Side chains at the interface of a minibinder and a winged helix protein

The starting design was a helical minibinder of 92 residues, modelled against a winged helix-turn helix domain-containing protein from Methanobrevibacter.

Target: MANKIQKKAKKCIKKIRLNKLINRHQQKADVLKKLFFIRFLYNGKTVDEAVELMEIALSTGHRWLDEWNEGGYENLYPKIQKWWA

Starting design: SADEDIKEILELLGSEEFEELSAFLQFALIYIVADLAYEIGDIKAMKKVENFIAKNAKKIYTKGKGALGENIKEDLKMIEEFLKEEIEKLES

Folding the sequences together gives this model.
Amino acid sequence: MANKIQKKAKKCIKKIRLNKLINRHQQKADVLKKLFFIRFLYNGKTVDEAVELMEIALSTGHRWLDEWNEGGYENLYPKIQKWWA
Amino acid sequence: SADEDIKEILELLGSEEFEELSAFLQFALIYIVADLAYEIGDIKAMKKVENFIAKNAKKIYTKGKGALGENIKEDLKMIEEFLKEEIEKLES
């Protein structure tokens, strides 16, 4: 009984630390997500298909496509651009 | 600091908490730790990430739906090859 409670508490603490770590790097994760979305479109997926694959709202997908068409993501992390070029 | 984040992410990669993440988040954390390790020239961390990809890539990309999994597979391979190449440069 006590062993299970301690394991559950340690797991909750690890999840909080994980969320803080992800939040510190949220900008990088968001850039990667947008790039995956745009690559789906270049590979022939529709916006409807791409938003389903990335688990984002349809309105978010249309906004990201508009952003890409307006200026692209040329200032994204060089390693991602290196792979795509 | 980048060296503390690298240590935290490397510990996370072997954990149950990591196994519960989506395929995309698992990929994103691998990319982030690879990028941080490369940025500061941490060869030991780069080797650990390369080894983690070699051992775990299939479990990660098969978790991804259809085309997402295919893209994760390709991108993990590219990160692995990139790290191998950069480690070679730093050790030569």
């Amino acid at each position: 009984m006590a062993n299970k409670i301690q394991k559950k508490a340690k797991k909750c603490i690890k999840k909080i630390r994980l969320n803080k770590l992800i939040n510190r790097h949220q900008q990088k994760a968001d850039v990667l997500k947008k790039l995956f979305f745009i690559r789906f479109l270049y590979n022939g997926k529709t916006v409807d298909e791409a938003v389903e694959l990335m688990e984002i709202a349809l309105s978010t997908g249309h906004r990201w496509l508009d952003e890409w068409n307006e200026g692209g993501y040329e200032n994204l992390y060089p390693k991602i651009q290196k792979w795509w070029a | 600091s980048a060296d503390e984040d690298i240590k935290e992410i490397l510990e996370l990669l072997g954990s149950e908490e990591f196994e519960e993440l989506s395929a995309f988040l698992q990929f994103a954390l691998i990319y982030i730790v690879a990028d941080l390790a490369y940025e500061i020239g941490d060869i030991k961390a780069m080797k650990k990430v390369e080894n983690f990809i070699a051992k775990n890539a299939k479990k990660i990309y098969t978790k991804g739906k259809g085309a997402l999994g295919e893209n994760i597979k390709e991108d993990l391979k590219m990160i692995e090859e990139f790290l191998k190449e950069e480690i070679e440069k730093l050790e030569s």

The binder's first two helices lay along the target's stretch from K11 to H25. Its third and fifth helices met the target's L32, F36 and W83, with salt bridges nearby. All structures and effects on binding described here were computed, not measured. Each trial made two substitutions in the running best, initially the starting design.

Trial 1 made Y31→V and M78→S. Y31 had rested against target L32, I80 and W83, and M78 against W83. The predicted affinity about equalled that of the running best. V31 kept only L32 and S78 had no lasting contact, so neither large side chain appeared essential.

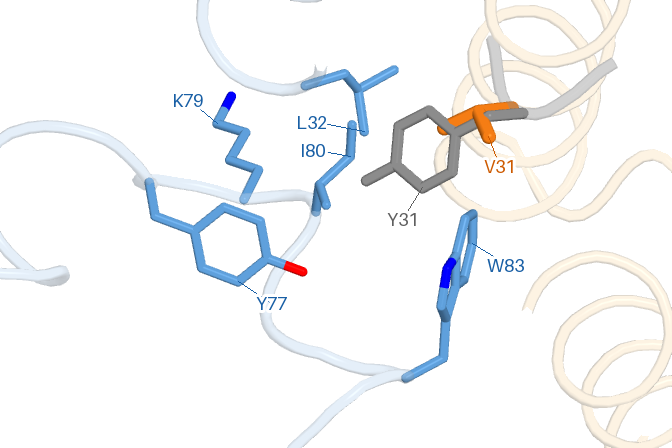
Y31→V near target L32, I80 and W83, with the old side chain gray, the new orange and target residues blue. Only one of the repeated predictions is pictured each time, with dashes for its possible hydrogen bonds; the text counts only contacts that most of the models share.

Trial 2 made I9→T and L21→K. Binder I9 had touched target L21, and binder L21 had touched target L18. The pair was predicted to be unfavorable to binding. T9 kept its contact, while K21 only grazed target L18 and I22. Both substitutions put polar groups beside hydrophobic residues, a plausible cost.

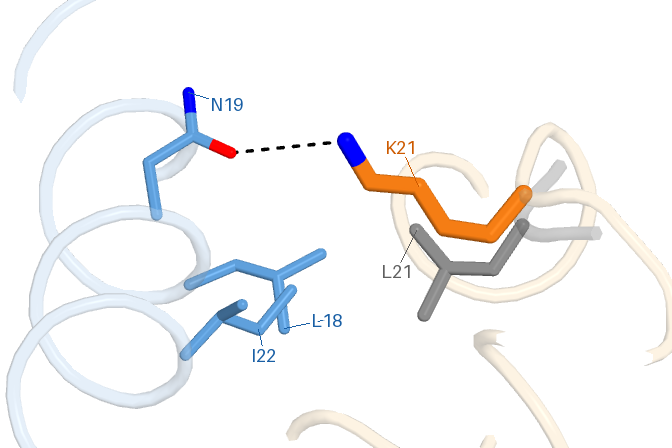
L21→K near target L18 and I22.

Trial 3 made I79→A and F82→A. I79 had lain against target W83, and F82 had brushed target K82. This sequence was predicted to bind more loosely. Both alanines reached W83, but methyl groups probably covered its broad ring poorly.

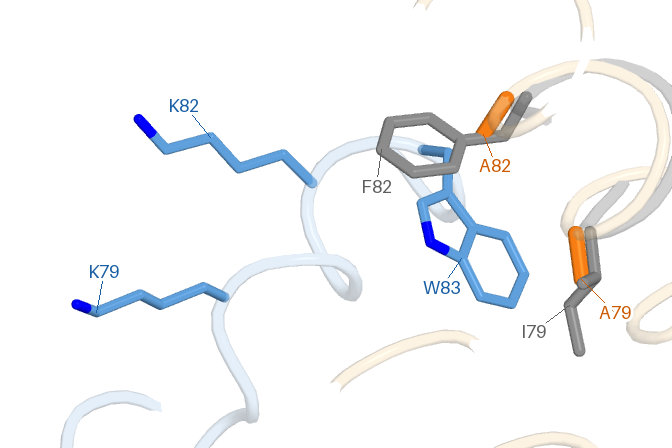
I79→A and F82→A near target K82 and W83.

Trial 4 made I32→V and I72→L. I32 had contacted target H25 and K28, and I72 target F36. Relative to the running best, these made a poorer predicted binder. L72 still met F36, but the shorter V32 lost K28, which may explain the decline.

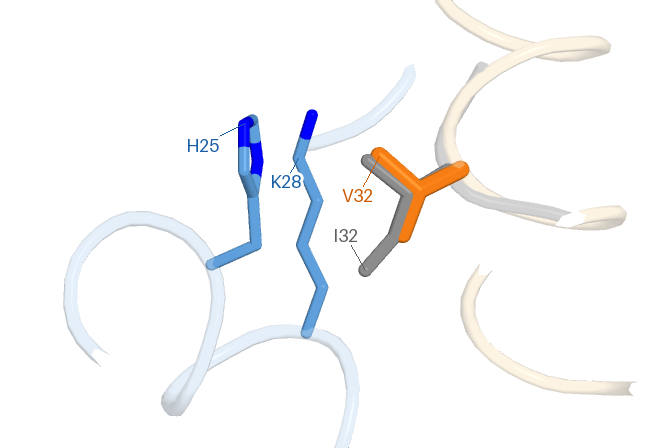
I32→V near target H25 and K28.

Trial 5 made A67→I and D75→I. A67 had grazed target F40 and L53, and D75 had formed a salt bridge with target R39. Predicted binding fell sharply, and the binder could not be placed reliably. Isoleucine cannot pair with arginine, and added bulk at 67 may have crowded the interface, but the two effects could not be separated.

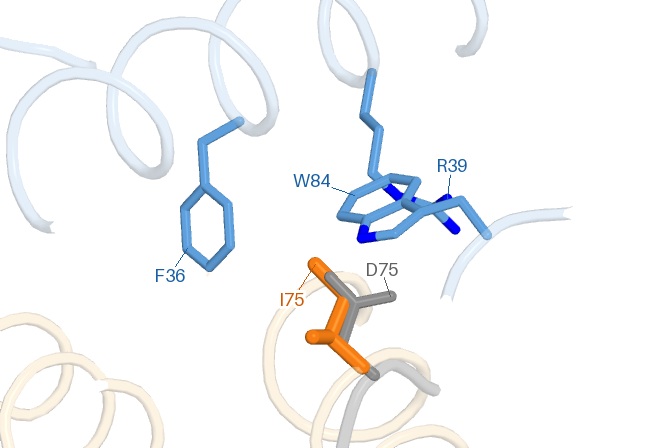
D75→I near target F36 and R39.

Trial 6 made L12→F and L68→I. L12 had lightly touched target L18, and L68 had sat against target F36. The computed affinity roughly matched that of the running best. F12 reached target K14, R17, L18 and L21, while I68 shifted to target F40 and M54. A wider spread of contacts brought no evident benefit.

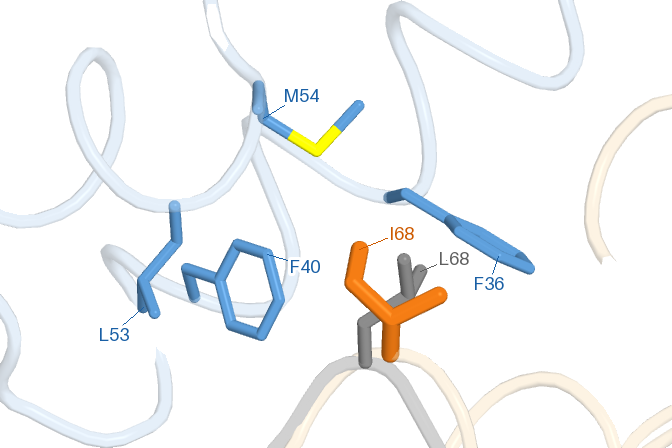
L68→I near target F36, F40 and M54.

Trial 7 made E17→N and Y31→S. E17 had leaned on target K14, and Y31 on target L32, I80 and W83. The pair seemed inconsequential for predicted binding. N17 touched target K14 and K15 and hydrogen-bonded to the backbone of target K11. S31 made only glancing contact, again suggesting that the tyrosine was dispensable in this design.

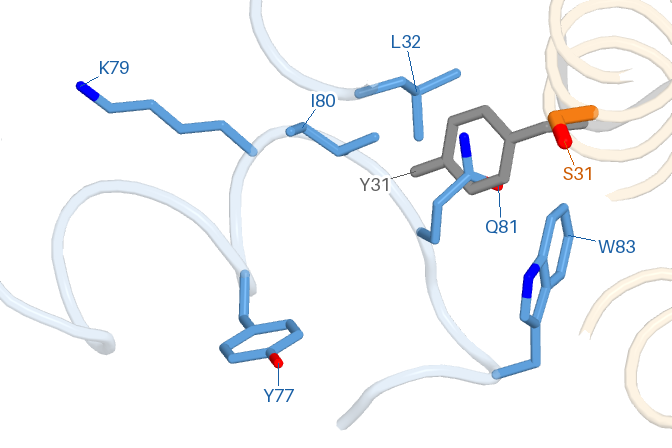
Y31→S near target L32, I80 and W83.

Trial 8 made I72→F and F82→L, where I72 had met target F36 and F82 had skimmed target K82. The sequence was predicted to bind about as tightly as before. F72 stayed on F36 and L82 met target W83, so both sites apparently accepted another large hydrophobic residue.

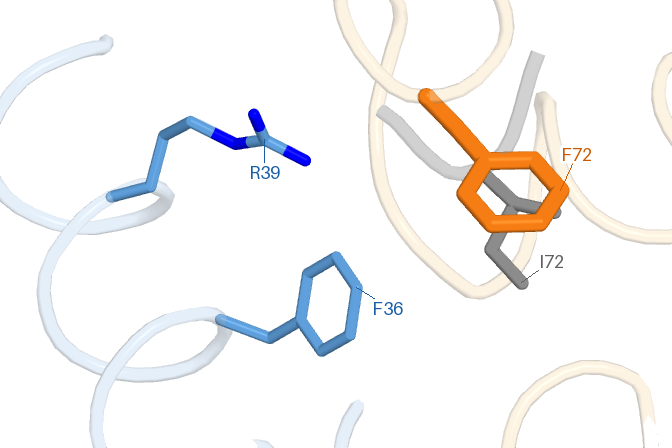
I72→F near target F36 and R39.

Trial 9 made E17→I and I79→M. E17 had touched target K14, and I79 target W83. The result was a roughly equivalent predicted binder. I17 lay along target K14 and K15, and M79 retained W83. As with asparagine earlier, position 17 seemed to need no negative charge.

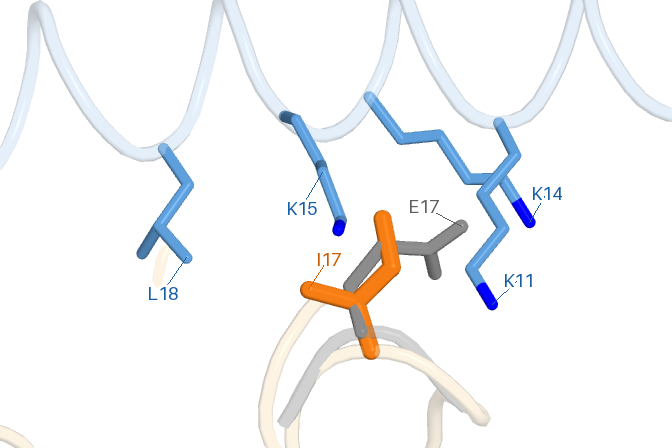
E17→I near target K14 and K15.

Trial 10 made F24→E and I72→T. F24 had nestled among target L32, K33 and F36, and I72 had also touched F36. Modelled binding dropped steeply, leaving no dependable arrangement of the complex. Together, the substitutions probably stripped hydrophobic cover from F36, and a carboxylate is costly to bury.

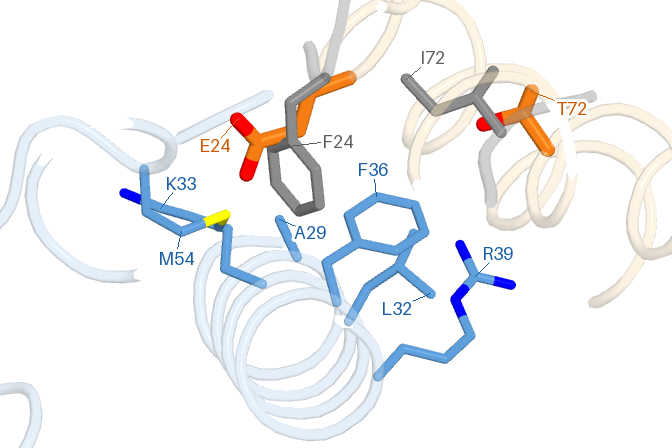
F24→E and I72→T near target L32, K33 and F36.

Trial 11 made F27→Y and I72→F. F27 had contacted target L32 and F36, and I72 the latter. The expected affinity was level with that of the running best. Both new rings preserved those contacts, consistent with this patch accepting aromatic side chains. No substitution had yet been kept.

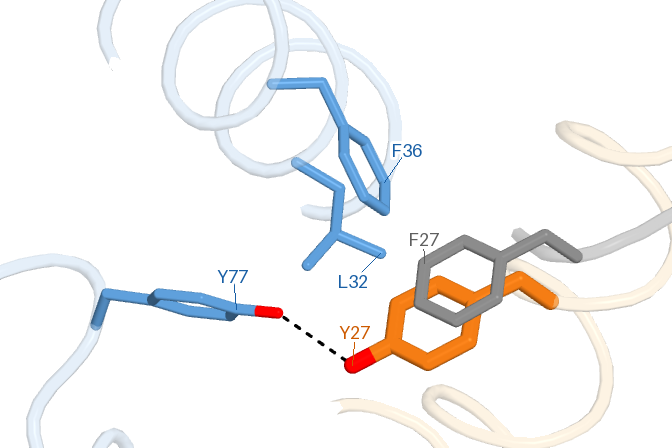
F27→Y near target L32 and F36.

Trial 12 made L12→A and N71→A. L12 had grazed target L18, and N71 had rested on target R39. The pair proved strongly favorable to predicted binding, and this design became the running best. A12 still only grazed L18, but A71 now met target F36 and F40, and binder L21 gained target I22. Replacing a polar amide with a helix-favoring methyl may have improved the fit against the rings, although neither substitution was tested alone.

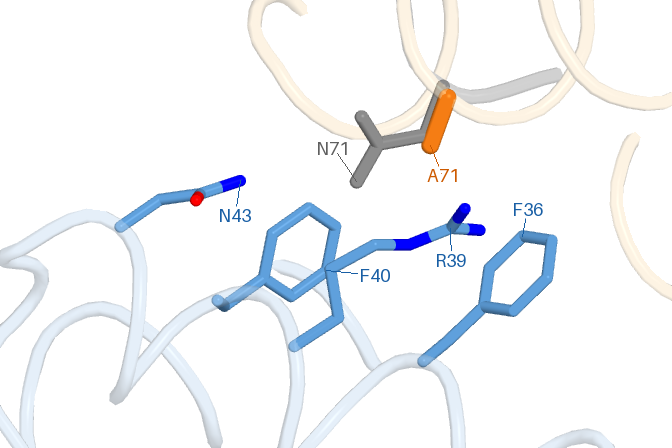
N71→A near target F36, R39 and F40.

Trial 13 made F27→Y and D35→E. F27 had touched target L32 and F36, while D35 had paired with target K28 and touched target I80. The sequence was predicted to bind more tightly, and both substitutions were carried forward. Y27 kept F36, and E35 held the salt bridge while reaching target W83. Binder Y31 gained a hydrogen bond to W83, and binder F82 met target W84. Glutamate's extra length may have helped, since F27→Y had shown no benefit in trial 11, though with a different partner and background.

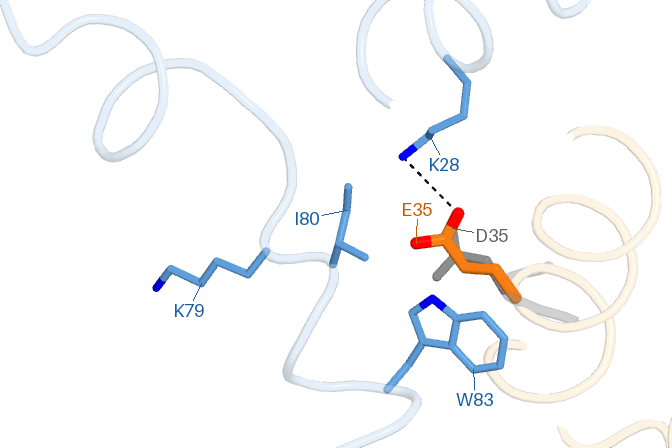
D35→E near target K28, I80 and W83.

Trial 14 made L25→F and A34→L. L25 had lain against target I22, and A34 against target W83. These gave a poorer predicted binder than the running best. F25 stayed on I22, but L34 moved to target I80. Binder Y31 lost its hydrogen bond to W83 and binder E35 its contact there, suggesting that added bulk disturbed the fit around the tryptophan.

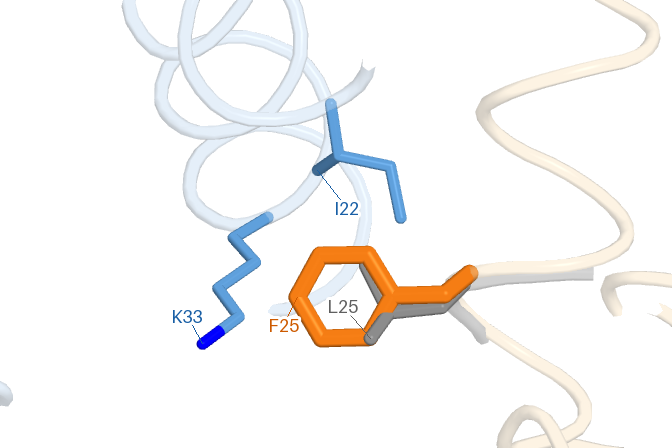
L25→F near target I22 and K33.

Trial 15 made D42→N and A54→S, at positions without persistent target contact. Predicted binding stayed essentially flat. The new residues also remained clear of the target, which probably explains the indifference.

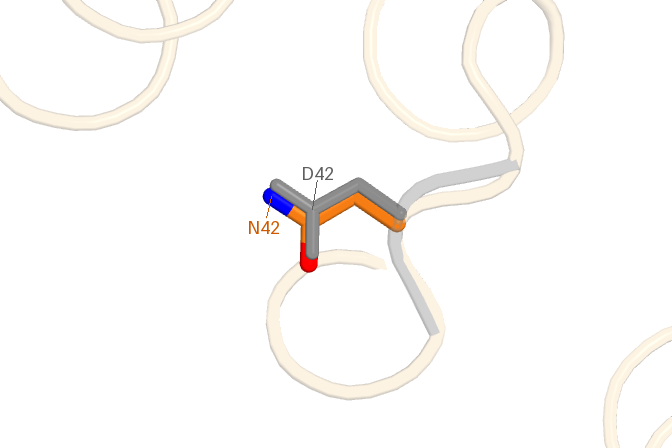
D42→N, with no target residue close enough to draw.

Trial 16 made E8→Q and I32→R. E8 had touched target L21 and paired with target R24, and I32 had contacted target H25 and K28. The predicted affinity trailed that of the running best. Q8 kept L21 but lost the salt bridge. R32 hydrogen-bonded to H25, as binder D5 no longer did, and brought positive charge close to K28. Either electrostatic change could have hurt.

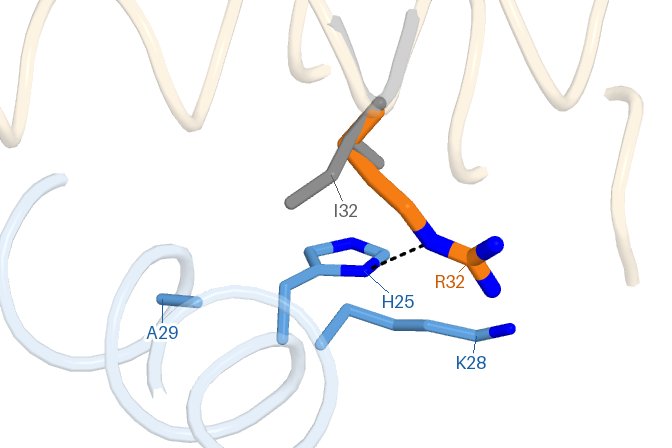
I32→R near target H25 and K28.

Trial 17 made D3→E and E88→K, where neither original residue had consistently touched the target. The pair appeared to matter little for computed binding. Neither replacement engaged the target, so even a charge reversal seemed tolerable away from the interface.

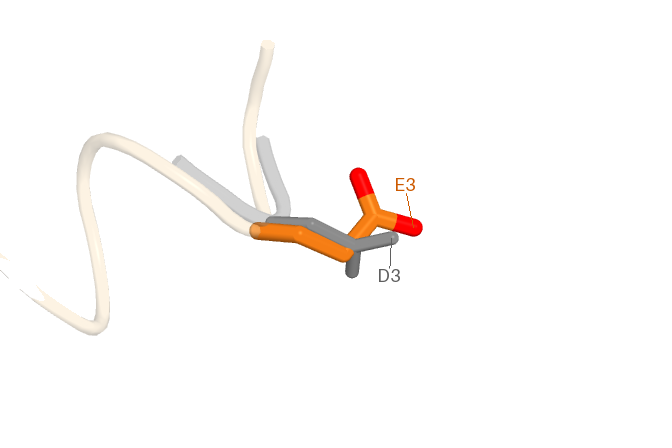
D3→E, with no target residue close enough to draw.

Trial 18 made E16→K and A71→L. E16 had formed a salt bridge with target K11, and A71 had touched target F36, R39 and F40. The sequence was predicted to bind with about unchanged tightness. K16 lost the bridge, which was apparently expendable, and L71 kept alanine's contacts. Position 71 thus had room for leucine, suggesting that any earlier gain there owed more to nonpolar character than to small size.

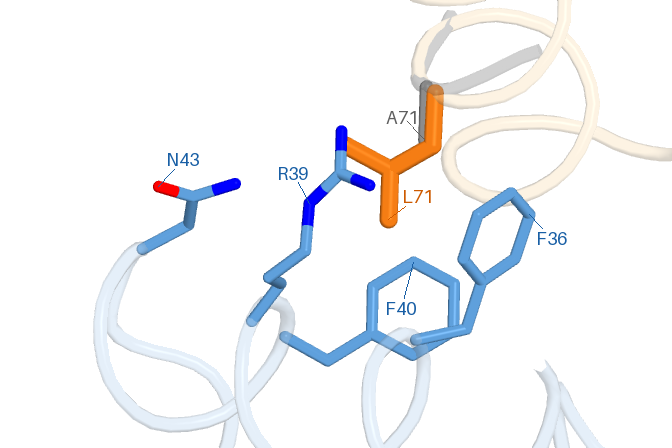
A71→L near target F36, R39 and F40.

The best design overall came from trial 13 and carried L12→A, F27→Y, D35→E and N71→A. Its predicted binding was far better than that of the starting design, and its interface was modelled with confidence.

Final design: SADEDIKEILEALGSEEFEELSAFLQYALIYIVAELAYEIGDIKAMKKVENFIAKNAKKIYTKGKGALGEAIKEDLKMIEEFLKEEIEKLES

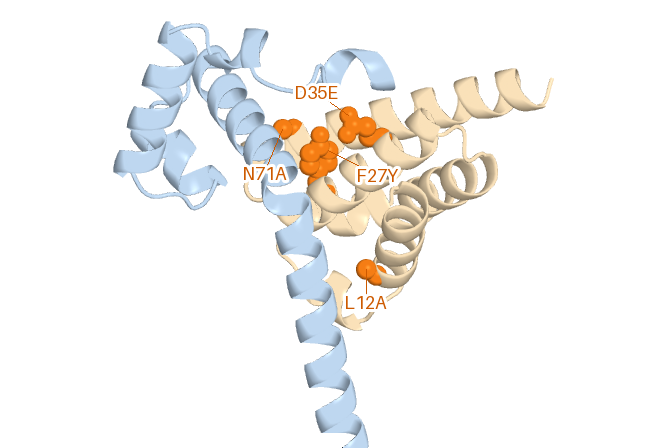
The final complex, with the target pale blue, the binder pale orange and side chains that differ from the start as orange spheres.

The predictions favored hydrophobic cover for the target's patch around L32, F36 and F40. On the binder, that meant rings at 24 and 27, large nonpolar residues at 68 and 72, and alanine or leucine at 71. Near target W83 and W84, they favored substantial hydrophobic residues at binder 79 and 82, with alanine at 34. Binder I9, L21 and I32 were best left intact, as were the acids at binder 8, 35 and 75 facing target R24, K28 and R39, with glutamate the likely preference at 35. Binder positions 16, 17 and 31 appeared permissive.

Because substitutions came in pairs, these preferences remain inferences. The predictions argued against polar groups on the hydrophobic patches, positive charge beside target K28, trimming the side chains that cover the target's tryptophans, and added bulk at binder 34 or 67.